# Side-chain swaps at a nanobody–antitoxin interface

The target was an antitoxin Xre/MbcA/ParS-like toxin-binding domain-containing protein from Gammaproteobacteria, possibly represented by a single domain.

Target sequence: MRRGIVRRVADLALQIEPDRQRVLQWIVYTRLPVRGGKTTFELACNGQGERVLMLLHGLLAQPGQRPAQLPAMP

Starting nanobody (VHH): EVQLVESGGGVVQPGGSLRLSCAASGFTISGYGLYWYRQAAGIERELIASIVNRHSAIYVDSVKGRFTISRDNSENTMYLQMNSLRAEDTGLYYCAAIPPWAIFFGGNFYWGQGTLVTVSS

The predicted pose of the binder on its target:
């Protein structure tokens, strides 16, 4: 795992999700939303952490409000 | 109903070009993260391109300089222009969309059905 990449991911994620604890839990535990997805931590260990940066950059410029409750995904 | 429909795949010789389209319905693409993924046989889908804003995008190194992602908000459609195609570009190409809030809560992408690109000599 590369320390630099996880820090860069966290910095970007905090621009979308300001709750630091949620971002850290997401990095370690949440599988990314792809079939057979890995966590950010697993991707970093495999040398693929840049893929997470690509994903997050695609979200930064999107207008939208976080709903008060999580809607059901289809 | 939310749908993404890819089109434009086909068989092409090495060095050729294809333009893929991803037409969205049931939502406006301007509020969503927008991506192209591809899947070669026997491997998991890989992210290859991501729209960052109206004027910029990010690509994996293997397609940088050859592929261009773009969108047309008035047609609610995303595109992937693929030039200088190589045999290793063969695979199913998927467009994907996700609202930003869903990523941190384990939400899934909306996916298209995929369009097949075959590059063979």
């Amino acid at each position: 795992m590369r320390r630099g990449i996880v820090r860069r991911v966290a910095d970007l994620a905090l621009q979308i999700e300001p709750d630091r604890q949620r971002v850290l839990q997401w990095i370690v535990y949440t599988r990314l939303p792809v079939r057979g997805g890995k966590t950010t931590f697993e991707l970093a260990c495999n040398g693929q952490g840049e893929r997470v940066l690509m994903l997050l950059h695609g979200l930064l410029a999107q207008p939208g409000q976080r709903p008060a409750q999580l809607p059901a995904m289809p | 109903e939310v749908q993404l429909v890819e089109s434009g795949g086909g068989v092409v010789q090495p060095g050729g070009s294809l333009r893929l389209s991803c037409a969205a319905s049931g939502f406006t693409i301007s509020g969503y993260g927008l991506y192209w993924y591809r899947q070669a046989a026997g491997i998991e889908r890989e992210l290859i391109a991501s729209i960052v804003n109206r004027h910029s995008a990010i690509y994996v190194d293997s397609v940088k300089g050859r592929f261009t992602i773009s969108r047309d908000n008035s047609e609610n459609t995303m595109y992937l222009q693929m030039n200088s195609l190589r045999a290793e570009d063969t695979g199913l190409y998927y467009c994907a969309a996700i609202p930003p809030w869903a990523i941190f809560f384990g939400g899934n992408f909306y996916w298209g059905q995929g369009t097949l690109v075959t590059v063979s000599s």

The site combined target helices, carrying W26 and the stretch from M54 to L59, with target loops around P33, Q62 and P71. The nanobody initially met the M54–L59 stretch with its framework and all three binding loops (CDR1–3), while CDR3 also reached target W26 and the C-terminal tail.

All structures and outcomes described here were computed, by predicting each complex and scoring its interface, and none was measured. Each variant was compared with its parent, the best design up to that point. Numbering is sequential along each chain, and residues belong to the nanobody unless labelled as the target's.

## 1. N108M

Predicted affinity was essentially unchanged by N108M in CDR3. Asparagine had grazed target P33 and M73, whereas methionine rested against the latter. Framework Y37 and W111 also gained contacts with target P33, without evident benefit, and the starting design remained the parent.

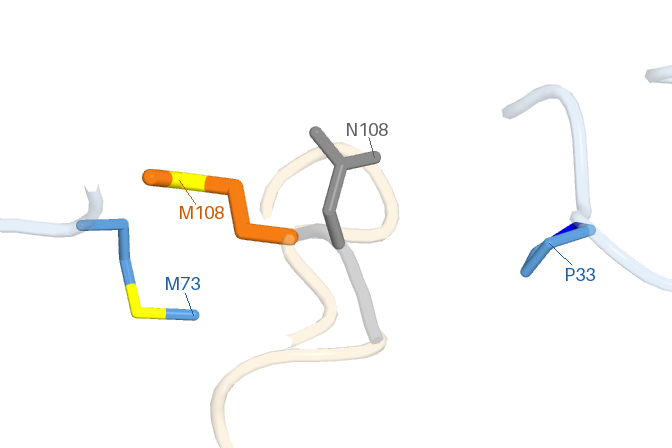
N108M beside target P33 and M73, with the old side chain gray, the new one orange and target residues blue. The close-ups each come from a single predicted structure, whose polar contacts are dashed; a bond that most other predictions lack is treated as absent in the text.

## 2. I98V+A102M

The CDR3 pair I98V+A102M scored level with the parent and was not kept. Position 98 stayed at the margin of target L59, while position 102 exchanged packing against target M73 for a glancing contact with target P71.

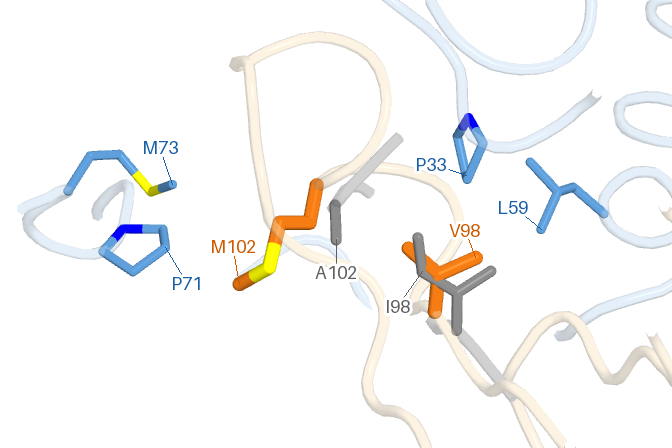
I98V+A102M with target P33, L59, P71 and M73.

## 3. V52D

V52D, in CDR2, was superior by the score and became the parent. Valine had lain against target H57; aspartate lay against target G58, and nearby R54 gained contact with target A61. A small polar group may suit this helix end, where backbone groups tend to be exposed, although aspartate formed no salt bridge to the target.

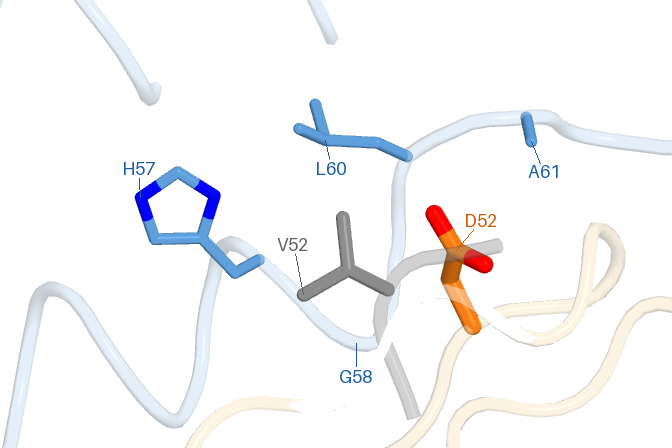
V52D with target H57, G58, L60 and A61.

## 4. N53F

Predicted affinity decreased with N53F in CDR2. The ring packed against target L60, A61 and Q62, a loop that asparagine had only brushed, but R54 lost its contact with target A61. The added bulk may have disturbed the fit of neighbouring residues.

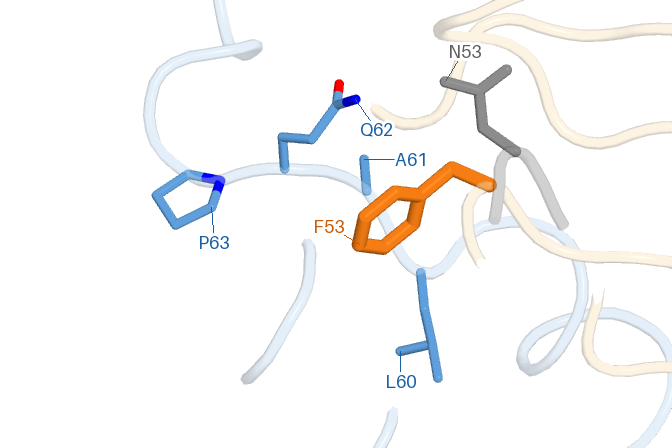
N53F beside the target loop from L60 to P63.

## 5. F105Q

The CDR3 swap F105Q made no appreciable difference to the score and was set aside. Phenylalanine had contacted target R22, L70 and M73, while glutamine scarcely reached the arginine. That packing apparently contributed little.

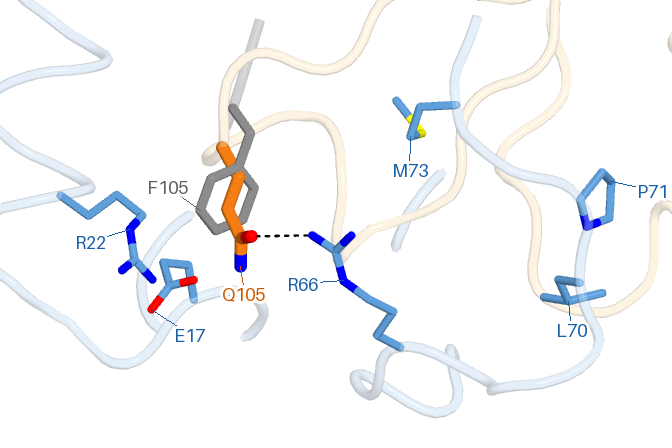
F105Q with target R22, L70 and M73.

## 6. A57G+F105Y

A57G+F105Y was expected to be a stronger binder, and both swaps were carried forward. Tyrosine retained packing against target R22 and L70 and added hydrogen bonds to target E17 and R66, as suits a hydroxyl that can both donate and accept. In CDR2, glycine lightly touched target H57, where alanine had made no steady contact. G31 and N53 also gained hydrogen bonds to target Q62 and L60, respectively. This variant alone could not apportion the credit.

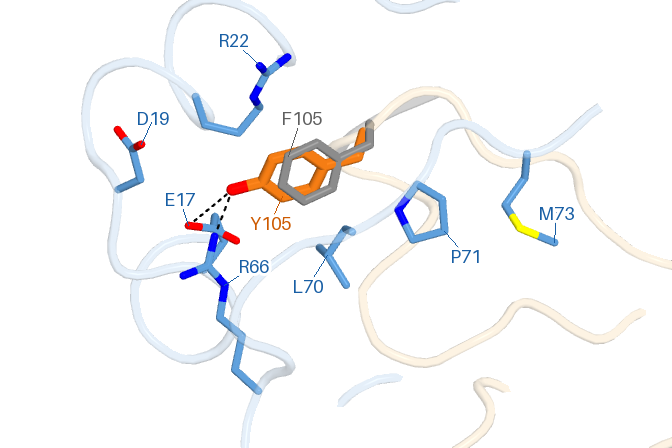
F105Y with target E17, R22, R66 and L70.

## 7. G33A

With G33A in CDR1, predicted affinity decreased sharply. Alanine pressed against target G58 and L59, which glycine had barely reached. G31 lost its backbone hydrogen bond to target Q62, and D52 lost contact with target H57 and L60, suggesting that even a methyl group wedged the surfaces apart.

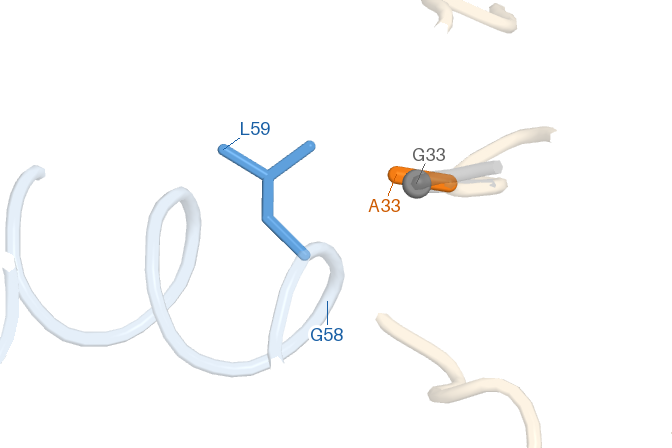
G33A with target G58 and L59.

## 8. D52F

D52F was inferior by the score. Aspartate had nestled against target H57, G58 and L60, but phenylalanine only skimmed target H57 and A61. Although hydrogen bonds appeared in the framework, G31 and N53 each lost one. The ring was probably too large for this part of CDR2.

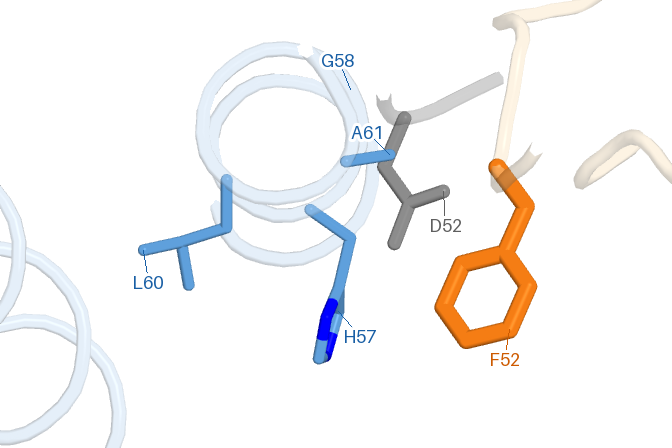
D52F with target H57, G58, L60 and A61.

## 9. G31F+Y105K

A weaker binder was expected from G31F+Y105K. In CDR1, position 31 traded its backbone hydrogen bond to target Q62 for packing against target P67. Lysine kept none of tyrosine's contacts, perhaps because target R22 and R66 repelled its charge. Either swap could have caused the decline.

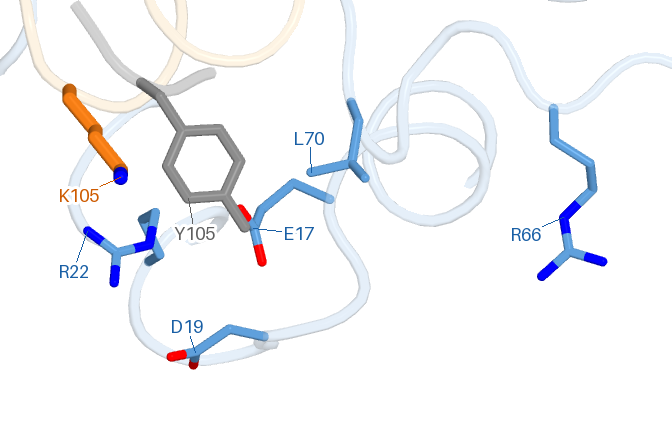
Y105K with target E17, R22, R66 and L70.

## 10. Y35K+P100N

Y35K+P100N was far inferior by the score. In the parent, Y35 of CDR1 hydrogen-bonded to the backbone of target L55 and covered target L55 and G58, while P100 of CDR3 met target Q62. The variant could not be placed reliably, so its contacts were unknown. Burying a charge and loosening CDR3 were both plausible costs.

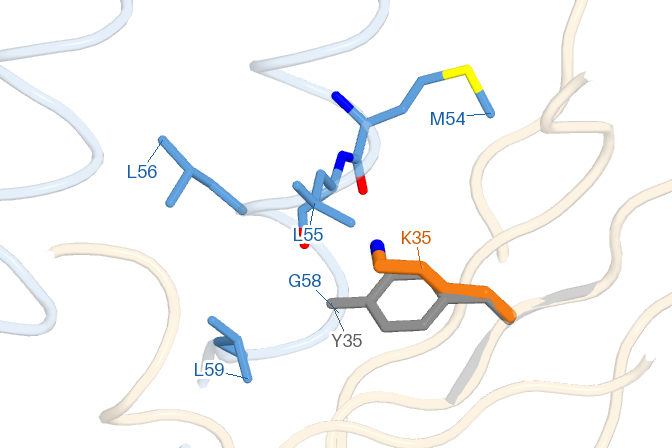
Y35K, laid onto the parent's pose, with target L55, G58 and L59.

## 11. Y105L

Y105L decreased predicted affinity. Leucine preserved packing against target R22 and L70 but could not hydrogen-bond to target E17 or R66, and several CDR2 contacts also lapsed. Together with the neutral F105Q result, this suggested that tyrosine offered something beyond hydrophobic packing, probably through its hydroxyl.

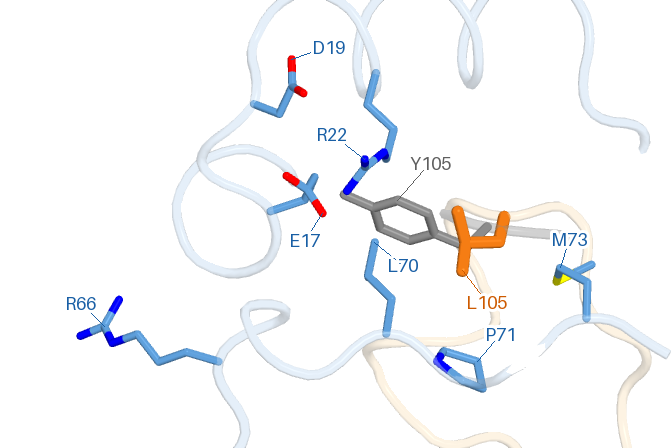
Y105L with target E17, R22, R66 and L70.

## 12. W101Y

The score hardly moved with W101Y in CDR3, and the parent was retained. Tyrosine kept contact with target R66 and P67 and added target Q65, but gave up target I16, Q62 and L70. Y105 also lost its hydrogen bond to target R66, which therefore seemed dispensable.

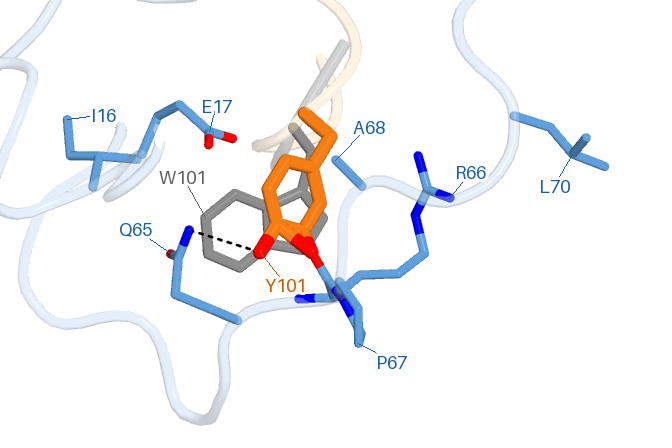
W101Y with target I16, Q65, R66, P67 and L70.

## 13. Y35T+Y105L

Y35T+Y105L was expected to be a much weaker binder. It removed the tyrosines that had hydrogen-bonded to target L55, E17 and R66, and no dependable binding pose emerged. Because Y105L alone had cost less, the loss of Y35 probably deepened the decline; threonine may have been too short to reach the target helix.

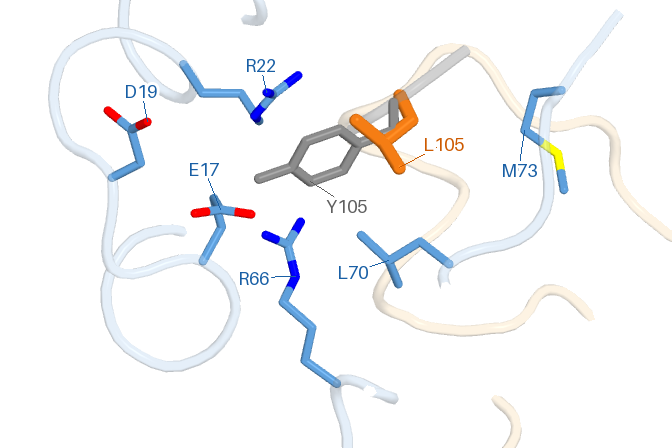
Y105L, from the paired swap, with target E17, R22, R66 and L70.

## 14. G33N+N53E

Predicted affinity decreased steeply for G33N+N53E. The new asparagine at 33 packed against target L59, which glycine had only grazed. N53 had hydrogen-bonded to the backbone of target L60 and contacted target A61 and P63, whereas glutamate merely brushed target Q62. Crowding at 33 would agree with G33A, but the two swaps were not separated.

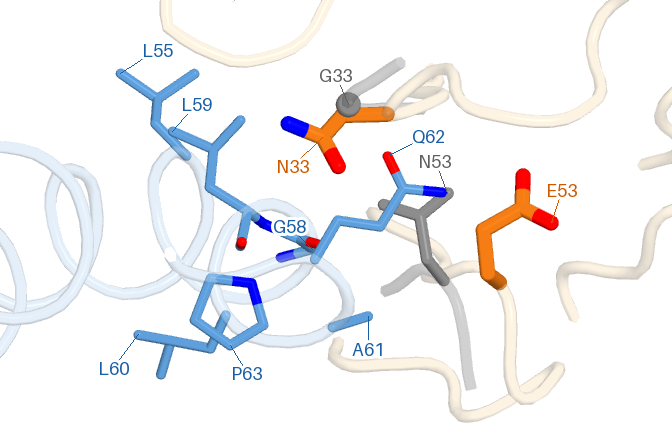
G33N+N53E with the target stretch from G58 to P63.

## 15. D52T

The D52T variant proved inferior by the score. Threonine kept contact with target H57 but not target G58 or L60, and G31 and N53 each lost a hydrogen bond. With valine, phenylalanine and threonine all behind aspartate, polarity alone seemed insufficient; aspartate's shape or charge may have mattered.

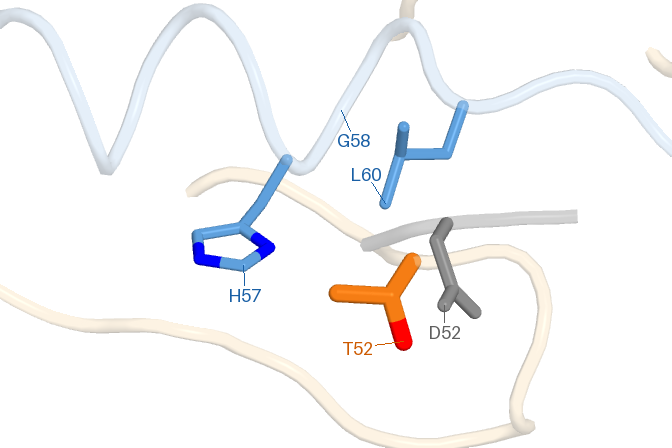
D52T with target H57, G58 and L60.

## 16. I103F

Predicted affinity increased greatly with I103F in CDR3, and this variant became the parent. Phenylalanine preserved the backbone hydrogen bond to target W26 and the packing against target W26, L55 and L59, while also reaching target L32 and L56. The ring appeared to fill this leucine-rich pocket more completely. F104 gained a backbone hydrogen bond to target R22, although Y105 lost its contacts with target R66 and L70.

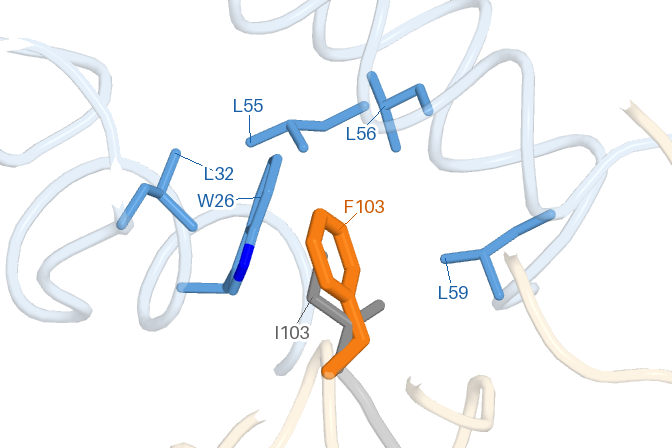
I103F with target W26, L32, L55, L56 and L59.

## 17. I58L+W101L

I58L+W101L was expected to be a weaker binder. In CDR2, position 58 held on to target H57 but lost target M54, as did S50. Leucine at 101 kept tryptophan's contact with target P71 and added target L70. Poorer coverage of the methionine was a possible cause, though neither swap was tested alone.

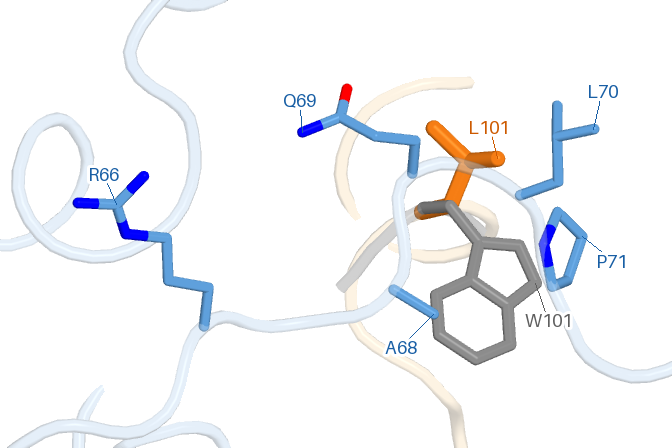
W101L with target R66, L70 and P71.

## 18. N53F

On the newer parent, N53F was again inferior by the score. The ring spread across target L60, A61 and Q62, but asparagine's hydrogen bonds to the backbone of target L60 disappeared, along with contacts from G31 and S50. In both backgrounds, this loop seemed to favor a compact polar partner.

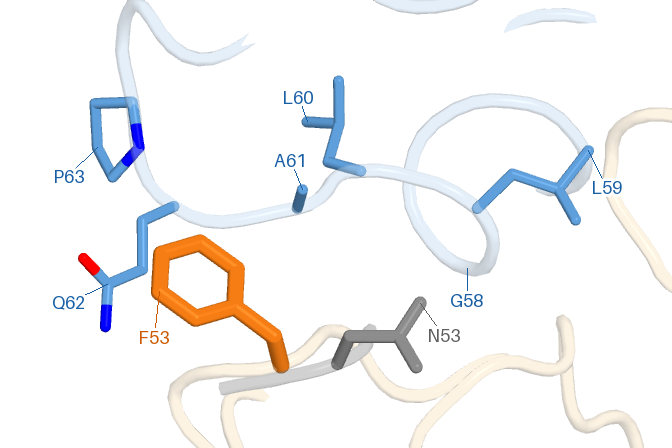
N53F with the target stretch from G58 to P63.

## 19. F27I

F27I in CDR1 left predicted affinity about the same and was not adopted. Phenylalanine had made no steady target contact, and isoleucine only grazed target P71, consistent with a peripheral position.

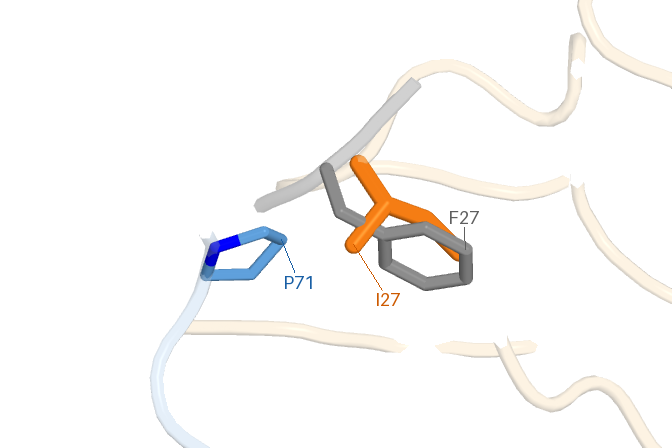
F27I with target P71.

## The final design and the target's preferences

The best design combined V52D+A57G+I103F+F105Y. It was far superior to the start by the score, and its interface was predicted with confidence.

Final sequence: EVQLVESGGGVVQPGGSLRLSCAASGFTISGYGLYWYRQAAGIERELIASIDNRHSGIYVDSVKGRFTISRDNSENTMYLQMNSLRAEDTGLYYCAAIPPWAFFYGGNFYWGQGTLVTVSS

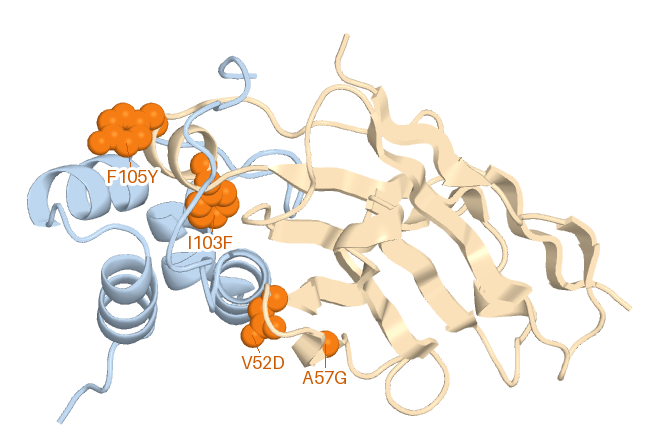
The final complex, with the target pale blue, the nanobody pale orange and side chains that differ from the start as orange spheres.

The predictions favored a hydrophobic CDR3 anchor, with phenylalanine at 103 among target W26 and the surrounding leucines, and F104 alongside. They also favored retaining Y35 against target L55, and possibly I58 over target M54. Tyrosine was preferred at 105, although its hydrogen bonds did not persist in the final model.

Where the target helix gave way to the L60–P63 loop, the predictions favored small residues: glycine at 33, aspartate at 52 and a backbone-binding asparagine at 53. Added bulk at these positions was the clearest thing to avoid, since it could create local contacts while costing neighbouring ones. The single swaps tried at 27, 101 and 108, which faced the target's tail, were tolerated but brought no predicted gain.